# Side-chain swaps in a minibinder for a DUF2267 protein

The starting design was a helical, 80-residue minibinder that laid its second and third helices against a DUF2267 domain-containing protein from Alphaproteobacteria. All structures and binding outcomes described here were predicted by computer, not measured.

Target sequence: MEELISRIANAAGVDPELAQKAVGIILDFLNKEGPADQMQQVMAALPGASDLLAERAGAEAGGGGLLGAIGGMMGGGGGAMAALGELTSSGLSMGEVQSVTKELVSYAKEKAGDDVVDDVISNIPGLSQII

Starting binder sequence: GRDIFERIDELIEELARRGLPPRIVTSLREMFDFFRRRYEDNGGDEEVYEILENFLVYVVKALRAVAAEAARAARARAHQ

Predicted starting complex, target first:
Amino acid sequence: MEELISRIANAAGVDPELAQKAVGIILDFLNKEGPADQMQQVMAALPGASDLLAERAGAEAGGGGLLGAIGGMMGGGGGAMAALGELTSSGLSMGEVQSVTKELVSYAKEKAGDDVVDDVISNIPGLSQII
Amino acid sequence: GRDIFERIDELIEELARRGLPPRIVTSLREMFDFFRRRYEDNGGDEEVYEILENFLVYVVKALRAVAAEAARAARARAHQ
Repeated sequence: MEELISRIANAAGVDPELAQKAVGIILDFLNKEGPADQMQQVMAALPGASDLLAERAGAEAGGGGLLGAIGGMMGGGGGAMAALGELTSSGLSMGEVQSVTKELVSYAKEKAGDDVVDDVISNIPGLSQII
Repeated sequence: GRDIFERIDELIEELARRGLPPRIVTSLREMFDFFRRRYEDNGGDEEVYEILENFLVYVVKALRAVAAEAARAARARAHQ
């Protein structure tokens, strides 16, 4: 996981903490919306990925008021719009989102294989239009 | 009739007027600019238009959340 975060931070020009947050948001989205069998293979091939998602889930905090309501939309739940909203509201431009995603995909292909990752991408409507 | 871009633009402006933090407004603008550019660069691709429709729904949901929070705040003040 440290190798992946370092590569993404360098490729996208963002600090490692933001890169780690971005990876968590993207993997959570893929794990929820992608084909289950292929995502199991991807997660198994990325040491620390399951721990990252567990940490993200455990960091949920109760929120109220306007910021809580908007935060739930931007950072809560599934769907591509929610993921993009969380990424951009964390400080990433759409260009940086593209760079992070491309590098994550490249790394996942190295570890889990091209076919597995291509199946994930092709089975999420519209994802190829965003990358 | 207003087109989808004008509708989205007006909704984002309304959210800003209602006090969304600038970072959240900037986030919505980043997403909107990206989808608009892809639509224009691809000659009005229908798949990209569907993405814009999904984004419009997302922005409408944000406005509904803001309106609901304002209603809760008003009820709390009236209860004092």

At the centre, binder Met31, Phe35, Phe55 and Tyr58 covered a hydrophobic patch around target Met74, Met81 and Leu84. Binder Ser27 and Glu30 hydrogen-bonded to target Thr88 and the Met94 backbone, respectively, while binder Arg38 and Glu47 both held target Gln129.

## Trial 1

The binder received isoleucine in place of Met31, methionine in place of Asn54, arginine in place of Val57 and phenylalanine in place of Tyr58. Met31 had touched target Leu84 and Gly85, Asn54 had grazed target Met81, and Val57 had lacked a steady partner. Tyr58 had rested on target Met73, Met74, Met81 and Ala82.

Computed binding went up, making this the current lead. Ile31 kept target Leu84, Met54 settled on Met81, and Phe58 traded Met73 for Leu67. Shedding polar groups probably suited this greasy patch, though no swap was isolated.

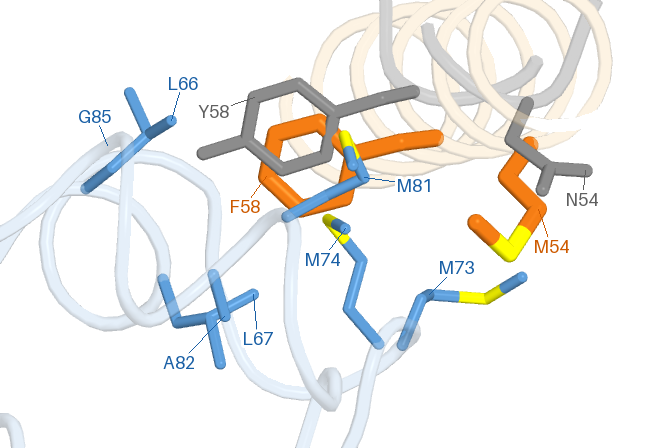
Phenylalanine in place of Tyr58 and methionine in place of Asn54 near target Met74 and Met81, with old side chains gray, new ones orange and target residues blue. Here and below, any dashes link polar atoms that lie close in one sampled model; the description keeps to bonds found in a majority of the models.

## Trial 2

Leucine went in place of Glu47, which had hydrogen-bonded to target Gln129, and serine in place of Ala62, which had touched target Ile70.

The variant was predicted to bind worse than the current lead. Both new residues only brushed the target, and binder Glu30 lost target Ser93 and Met94. Leucine's side chain cannot hydrogen-bond, which may explain part of the decline.

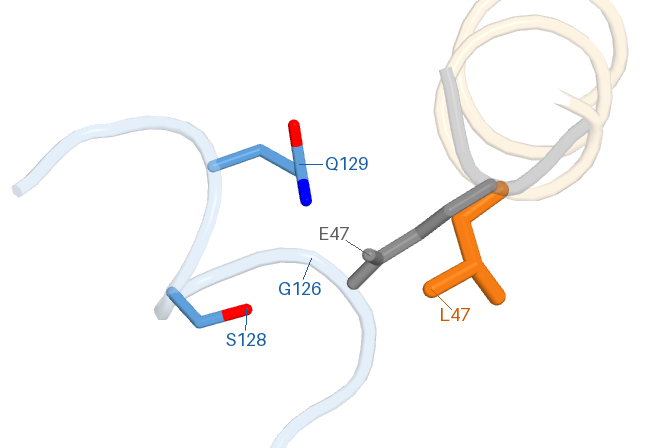
Leucine in place of Glu47, beside target Gln129.

## Trial 3

The swaps were methionine in place of Ile24, which had no steady contact, and proline in place of Phe58, which had lain against target Leu67, Met74, Met81 and Ala82.

This design came out far behind in the prediction. Met24 reached target Leu66 and Leu67, but Pro58 retained only Met74. Proline probably both emptied the ring's site and strained the third helix.

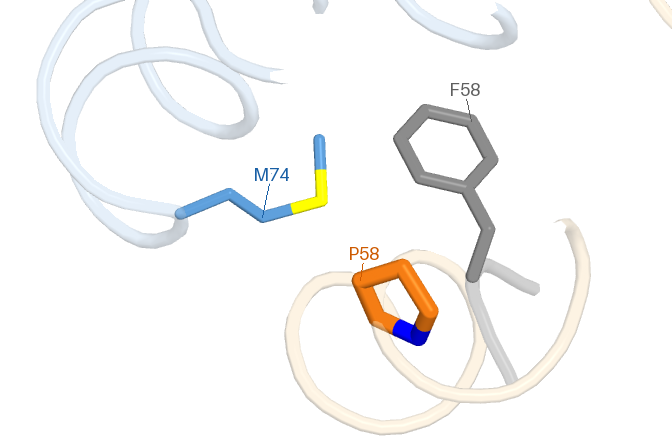
Proline in place of Phe58 near target Met74, with the old binder overlaid on the new pose.

## Trial 4

Isoleucine was put in place of both Glu47, the partner of target Gln129, and Phe58, the ring on the hydrophobic patch.

Computed binding fell sharply. Ile47 scarcely reached target Gln129, while Ile58 met target Ile70, Met74 and Met81 but missed Leu67 and Ala82. Hydrophobicity alone apparently could not make up for a lost hydrogen bond and a lost ring.

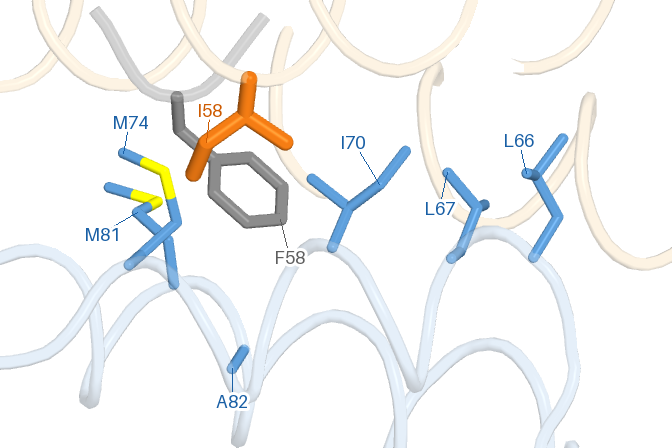
Isoleucine in place of Phe58, among target Ile70, Met74 and Met81.

## Trial 5

This trial put isoleucine in place of Leu28, which had no lasting contact, and tyrosine in place of Phe35, which had leaned on target Leu84.

The pair came out behind the current lead in the prediction. Ile28 grazed target Leu67, and Tyr35 still met Leu84. The contacts offered no clear explanation, although burying an unpaired hydroxyl can be costly.

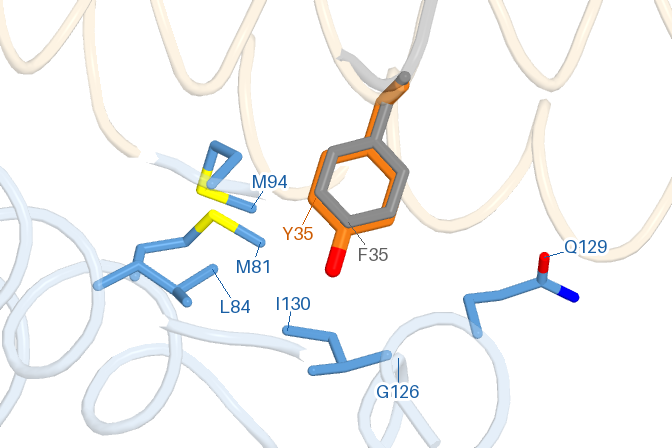
Tyrosine in place of Phe35, near target Met81 and Leu84.

## Trial 6

The binder took lysine in place of Leu28, leucine in place of Glu30, alanine in place of Arg38 and arginine in place of Lys61. Leu28 had lacked a steady partner, Glu30 and Arg38 had hydrogen-bonded to target Met94 and Gln129, respectively, and Lys61 had touched target Met74.

Predicted binding was far worse, and no reliable pose emerged. Removing polar anchors while adding charge beside the hydrophobic face may have been responsible.

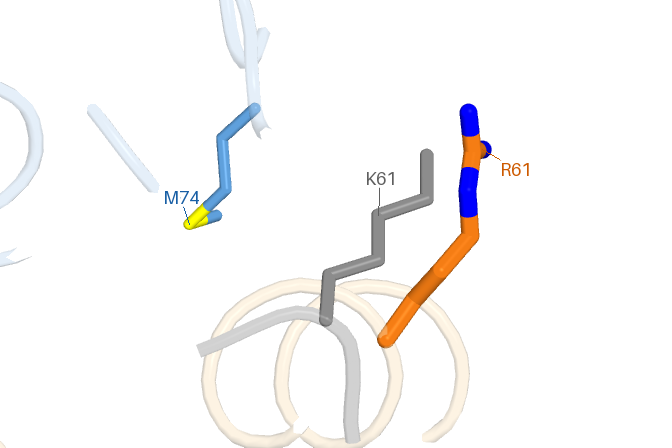
Arginine in place of Lys61 near target Met74, with the variant overlaid on the earlier pose.

## Trial 7

Histidine was tried in place of Ser27, with tyrosine in place of Phe34. Ser27 had hydrogen-bonded to target Thr88 and the Gly85 backbone; Phe34 had rested on target Met94 and Gln98.

Computed binding dropped steeply, and the binder could not be placed with confidence. Both swaps added bulk, so crowding was a plausible cause.

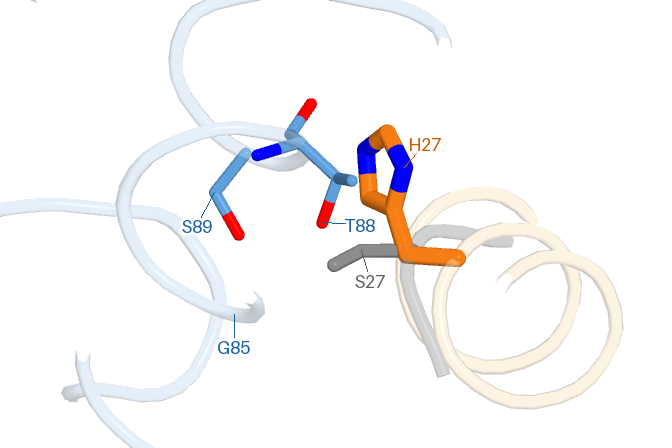
Histidine in place of Ser27, by target Gly85, Thr88 and Ser89.

## Trial 8

Glycine went in place of Ser27, which had sat against target Gly85, Thr88 and Ser89, and arginine in place of Glu69, which had no steady contact.

The variant came out ahead in the prediction and became the current lead. Gly27 hydrogen-bonded to target Thr88 through its backbone, and binder Glu30 and Ile31 now touched that threonine too. Arg69 only skimmed target Leu66. Removing the serine side chain may have let the helices nestle closer, though either swap could have contributed.

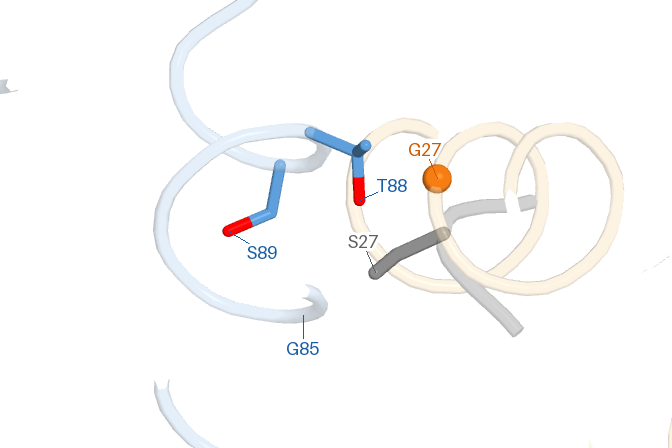
Glycine in place of Ser27, facing target Thr88.

## Trial 9

Leucine was put in place of both Ile31, which had touched target Leu84 and Thr88, and Met54, which had touched target Gly77.

Computed binding was essentially unchanged, so the current lead stayed. Leu31 added target Met94, and Leu54 added target Met74 and Met81. These positions seemed to tolerate similar hydrophobic shapes, and extra contacts did not guarantee a gain.

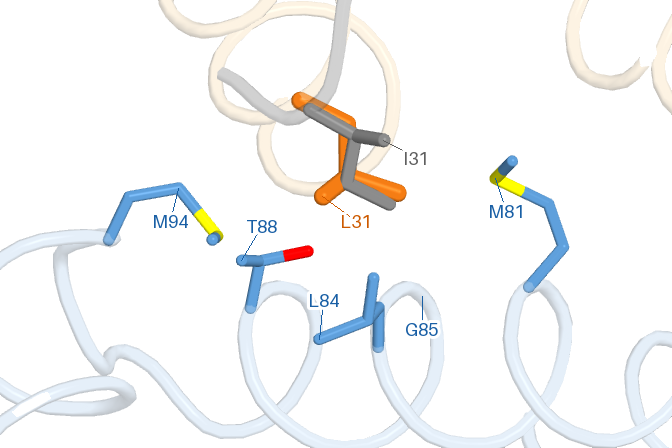
Leucine in place of Ile31, near target Leu84, Thr88 and Met94.

## Trial 10

The swaps were glutamate in place of Asp45, aspartate in place of Glu47, and arginine in place of both Met54 and Lys61. Asp45 had grazed target Gln129, while Glu47 had hydrogen-bonded to it and to the target's Gly126 backbone. Met54 and Lys61 had touched target Gly77 and Met74, respectively.

The design was predicted to bind far worse, and its pose shifted. Arg54 hydrogen-bonded to the backbone of target Met74, but Asp47 and Arg61 had no steady partners, and binder Arg38 and Ile51 lost their hold on target Gln129. Aspartate may have been too short to secure that edge.

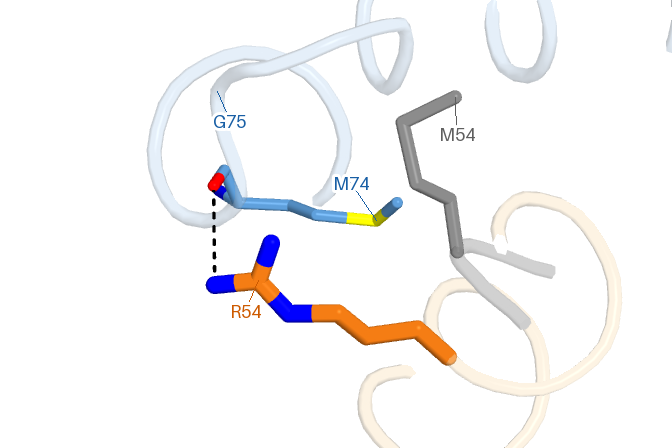
Arginine in place of Met54 near target Met74 and Gly75, with the old binder overlaid on the new pose.

## Trial 11

Aspartate went in place of Glu30, which had spanned target Thr88, Ser93 and Met94, and lysine in place of Phe35, which had covered target Leu84.

Computed binding went far down, leaving no trustworthy pose. Shorter reach at position 30 and a charge facing a hydrophobic surface were both likely liabilities.

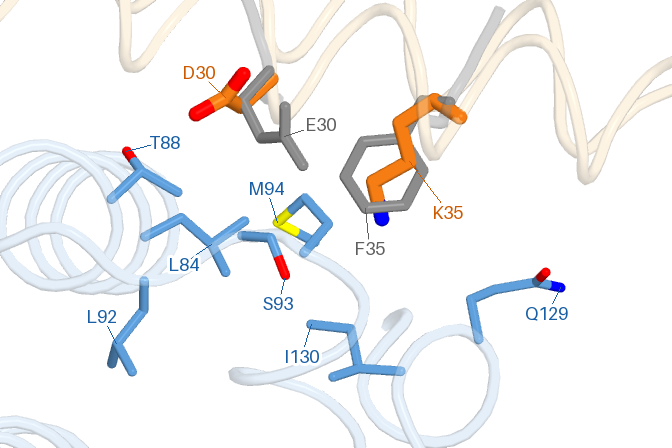
Lysine in place of Phe35 and aspartate in place of Glu30 near target Leu84 and Met94, overlaid on the earlier pose.

## Trial 12

The binder received glutamine in place of Ile51, a neighbour of target Gln129, and leucine in place of Phe58, which had bridged target Leu67, Ile70, Met74, Met81 and Ala82.

The prediction put it far behind the current lead. Both new residues rested only on target Met81. Like proline and isoleucine, leucine seemed unable to span the site as an aromatic ring did.

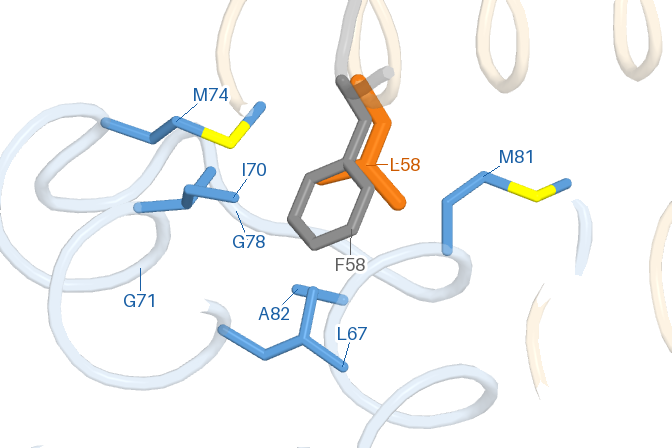
Leucine in place of Phe58, among target Leu67, Met74 and Met81.

## Trial 13

Arginine was tried in place of Ile31, which had met target Leu84 and Thr88, with glutamine in place of Met54, which had met target Gly77.

The variant was predicted to bind much worse, and its placement was uncertain. Charged or polar groups here would probably have shed water without finding compensating partners.

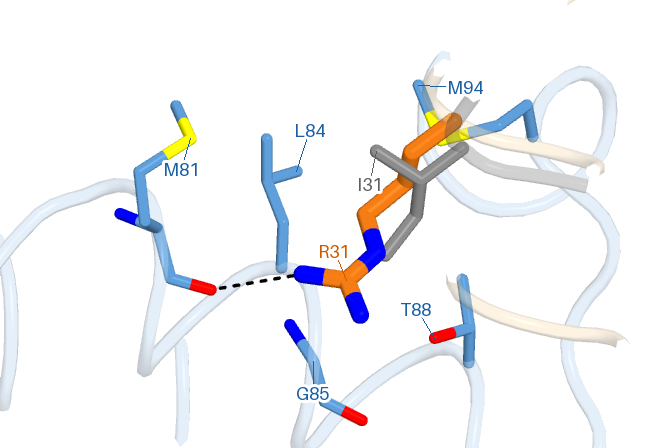
Arginine in place of Ile31, near target Leu84 and Thr88.

## Trial 14

Serine went in place of Phe34, which had covered target Met94 and Gln98, and proline in place of Ala62, which had brushed target Ile70.

Computed binding fell heavily, with no dependable pose to inspect. The missing ring, a distorted third helix, or both could account for this.

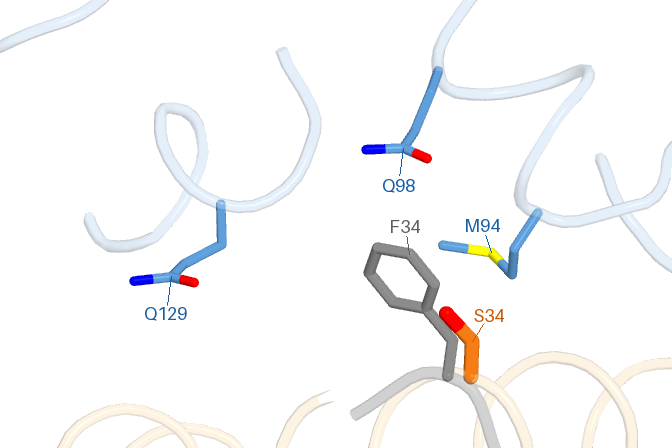
Serine in place of Phe34 near target Met94 and Gln98, overlaid on the earlier pose.

## Trial 15

This trial put glutamate in place of Pro21, in a loop, and arginine in place of Glu53, on the third helix. Neither old residue had steadily touched the target.

Computed binding rose, and the variant became the current lead. The new residues also lacked steady contacts, but binder Arg23 gained a hydrogen bond to the backbone of target Ser89, and binder Lys61 reached target Ile70. The benefit was presumably indirect, perhaps through loop flexibility or charge distribution.

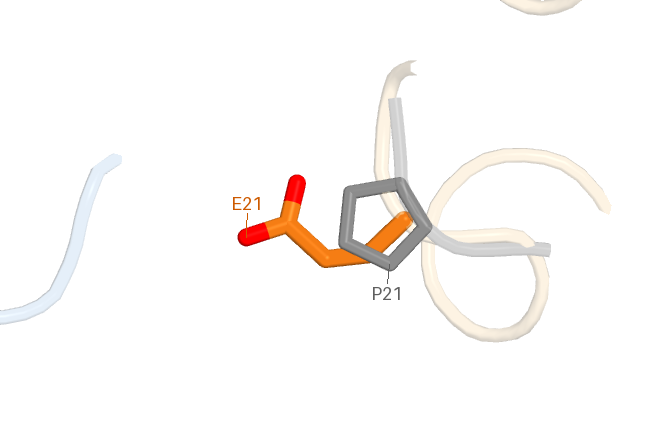
Glutamate in place of Pro21, with no target residue near enough to be drawn.

## Trial 16

Glutamate went in place of Ile24, which had leaned on target Leu67, and serine in place of Arg38, which had hydrogen-bonded to target Gln129.

The design came out far behind in the prediction. Glu24 hydrogen-bonded to the backbone of target Leu66 and Leu67, but Ser38 hardly reached Gln129, and binder Glu47 lost its bond there too. New bonds at one edge apparently could not repay losses at the other.

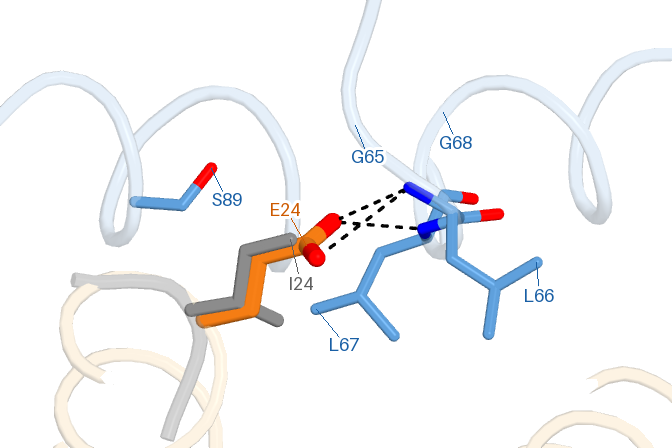
Glutamate in place of Ile24, beside target Leu66 and Leu67.

## The final design and what the target favored

The best design came from trial 15 and also carried the swaps of trials 1 and 8. It was predicted to bind far better than the start, with a confidently modelled interface.

Final binder sequence: GRDIFERIDELIEELARRGLEPRIVTGLREIFDFFRRRYEDNGGDEEVYEILRMFLRFVVKALRAVAARAARAARARAHQ

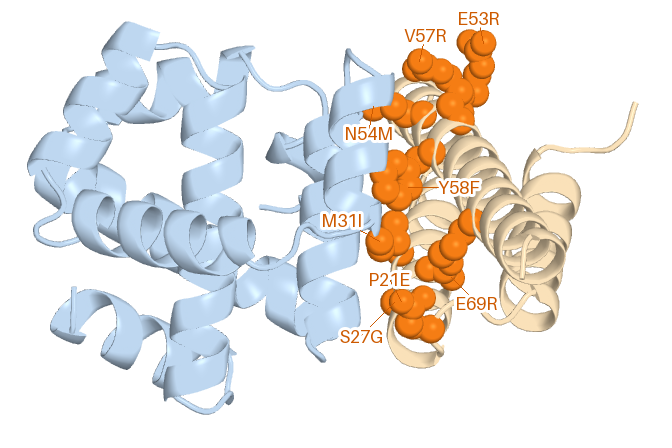
The final complex, with the target pale blue, the binder pale orange and side chains that differ from the start as orange spheres.

The predictions favored a hydrophobic centre on the binder: an aromatic ring at 58 across target Leu67, Ile70, Met74 and Met81, nonpolar chains at 31 and 54, and phenylalanines at 34 and 35 against target Met94 and Leu84. Around it, they favored a very small residue at 27 facing target Thr88, glutamate at 30, and the long, hydrogen-bonding Arg38 and Glu47 at target Gln129.

They disfavored designs with charge at binder positions 31, 35 or 54, bulk at 27, no aromatic ring at 58, proline in the third helix, or lost bonds to target Gln129. Because swaps always came in groups, each of these preferences remained an inference.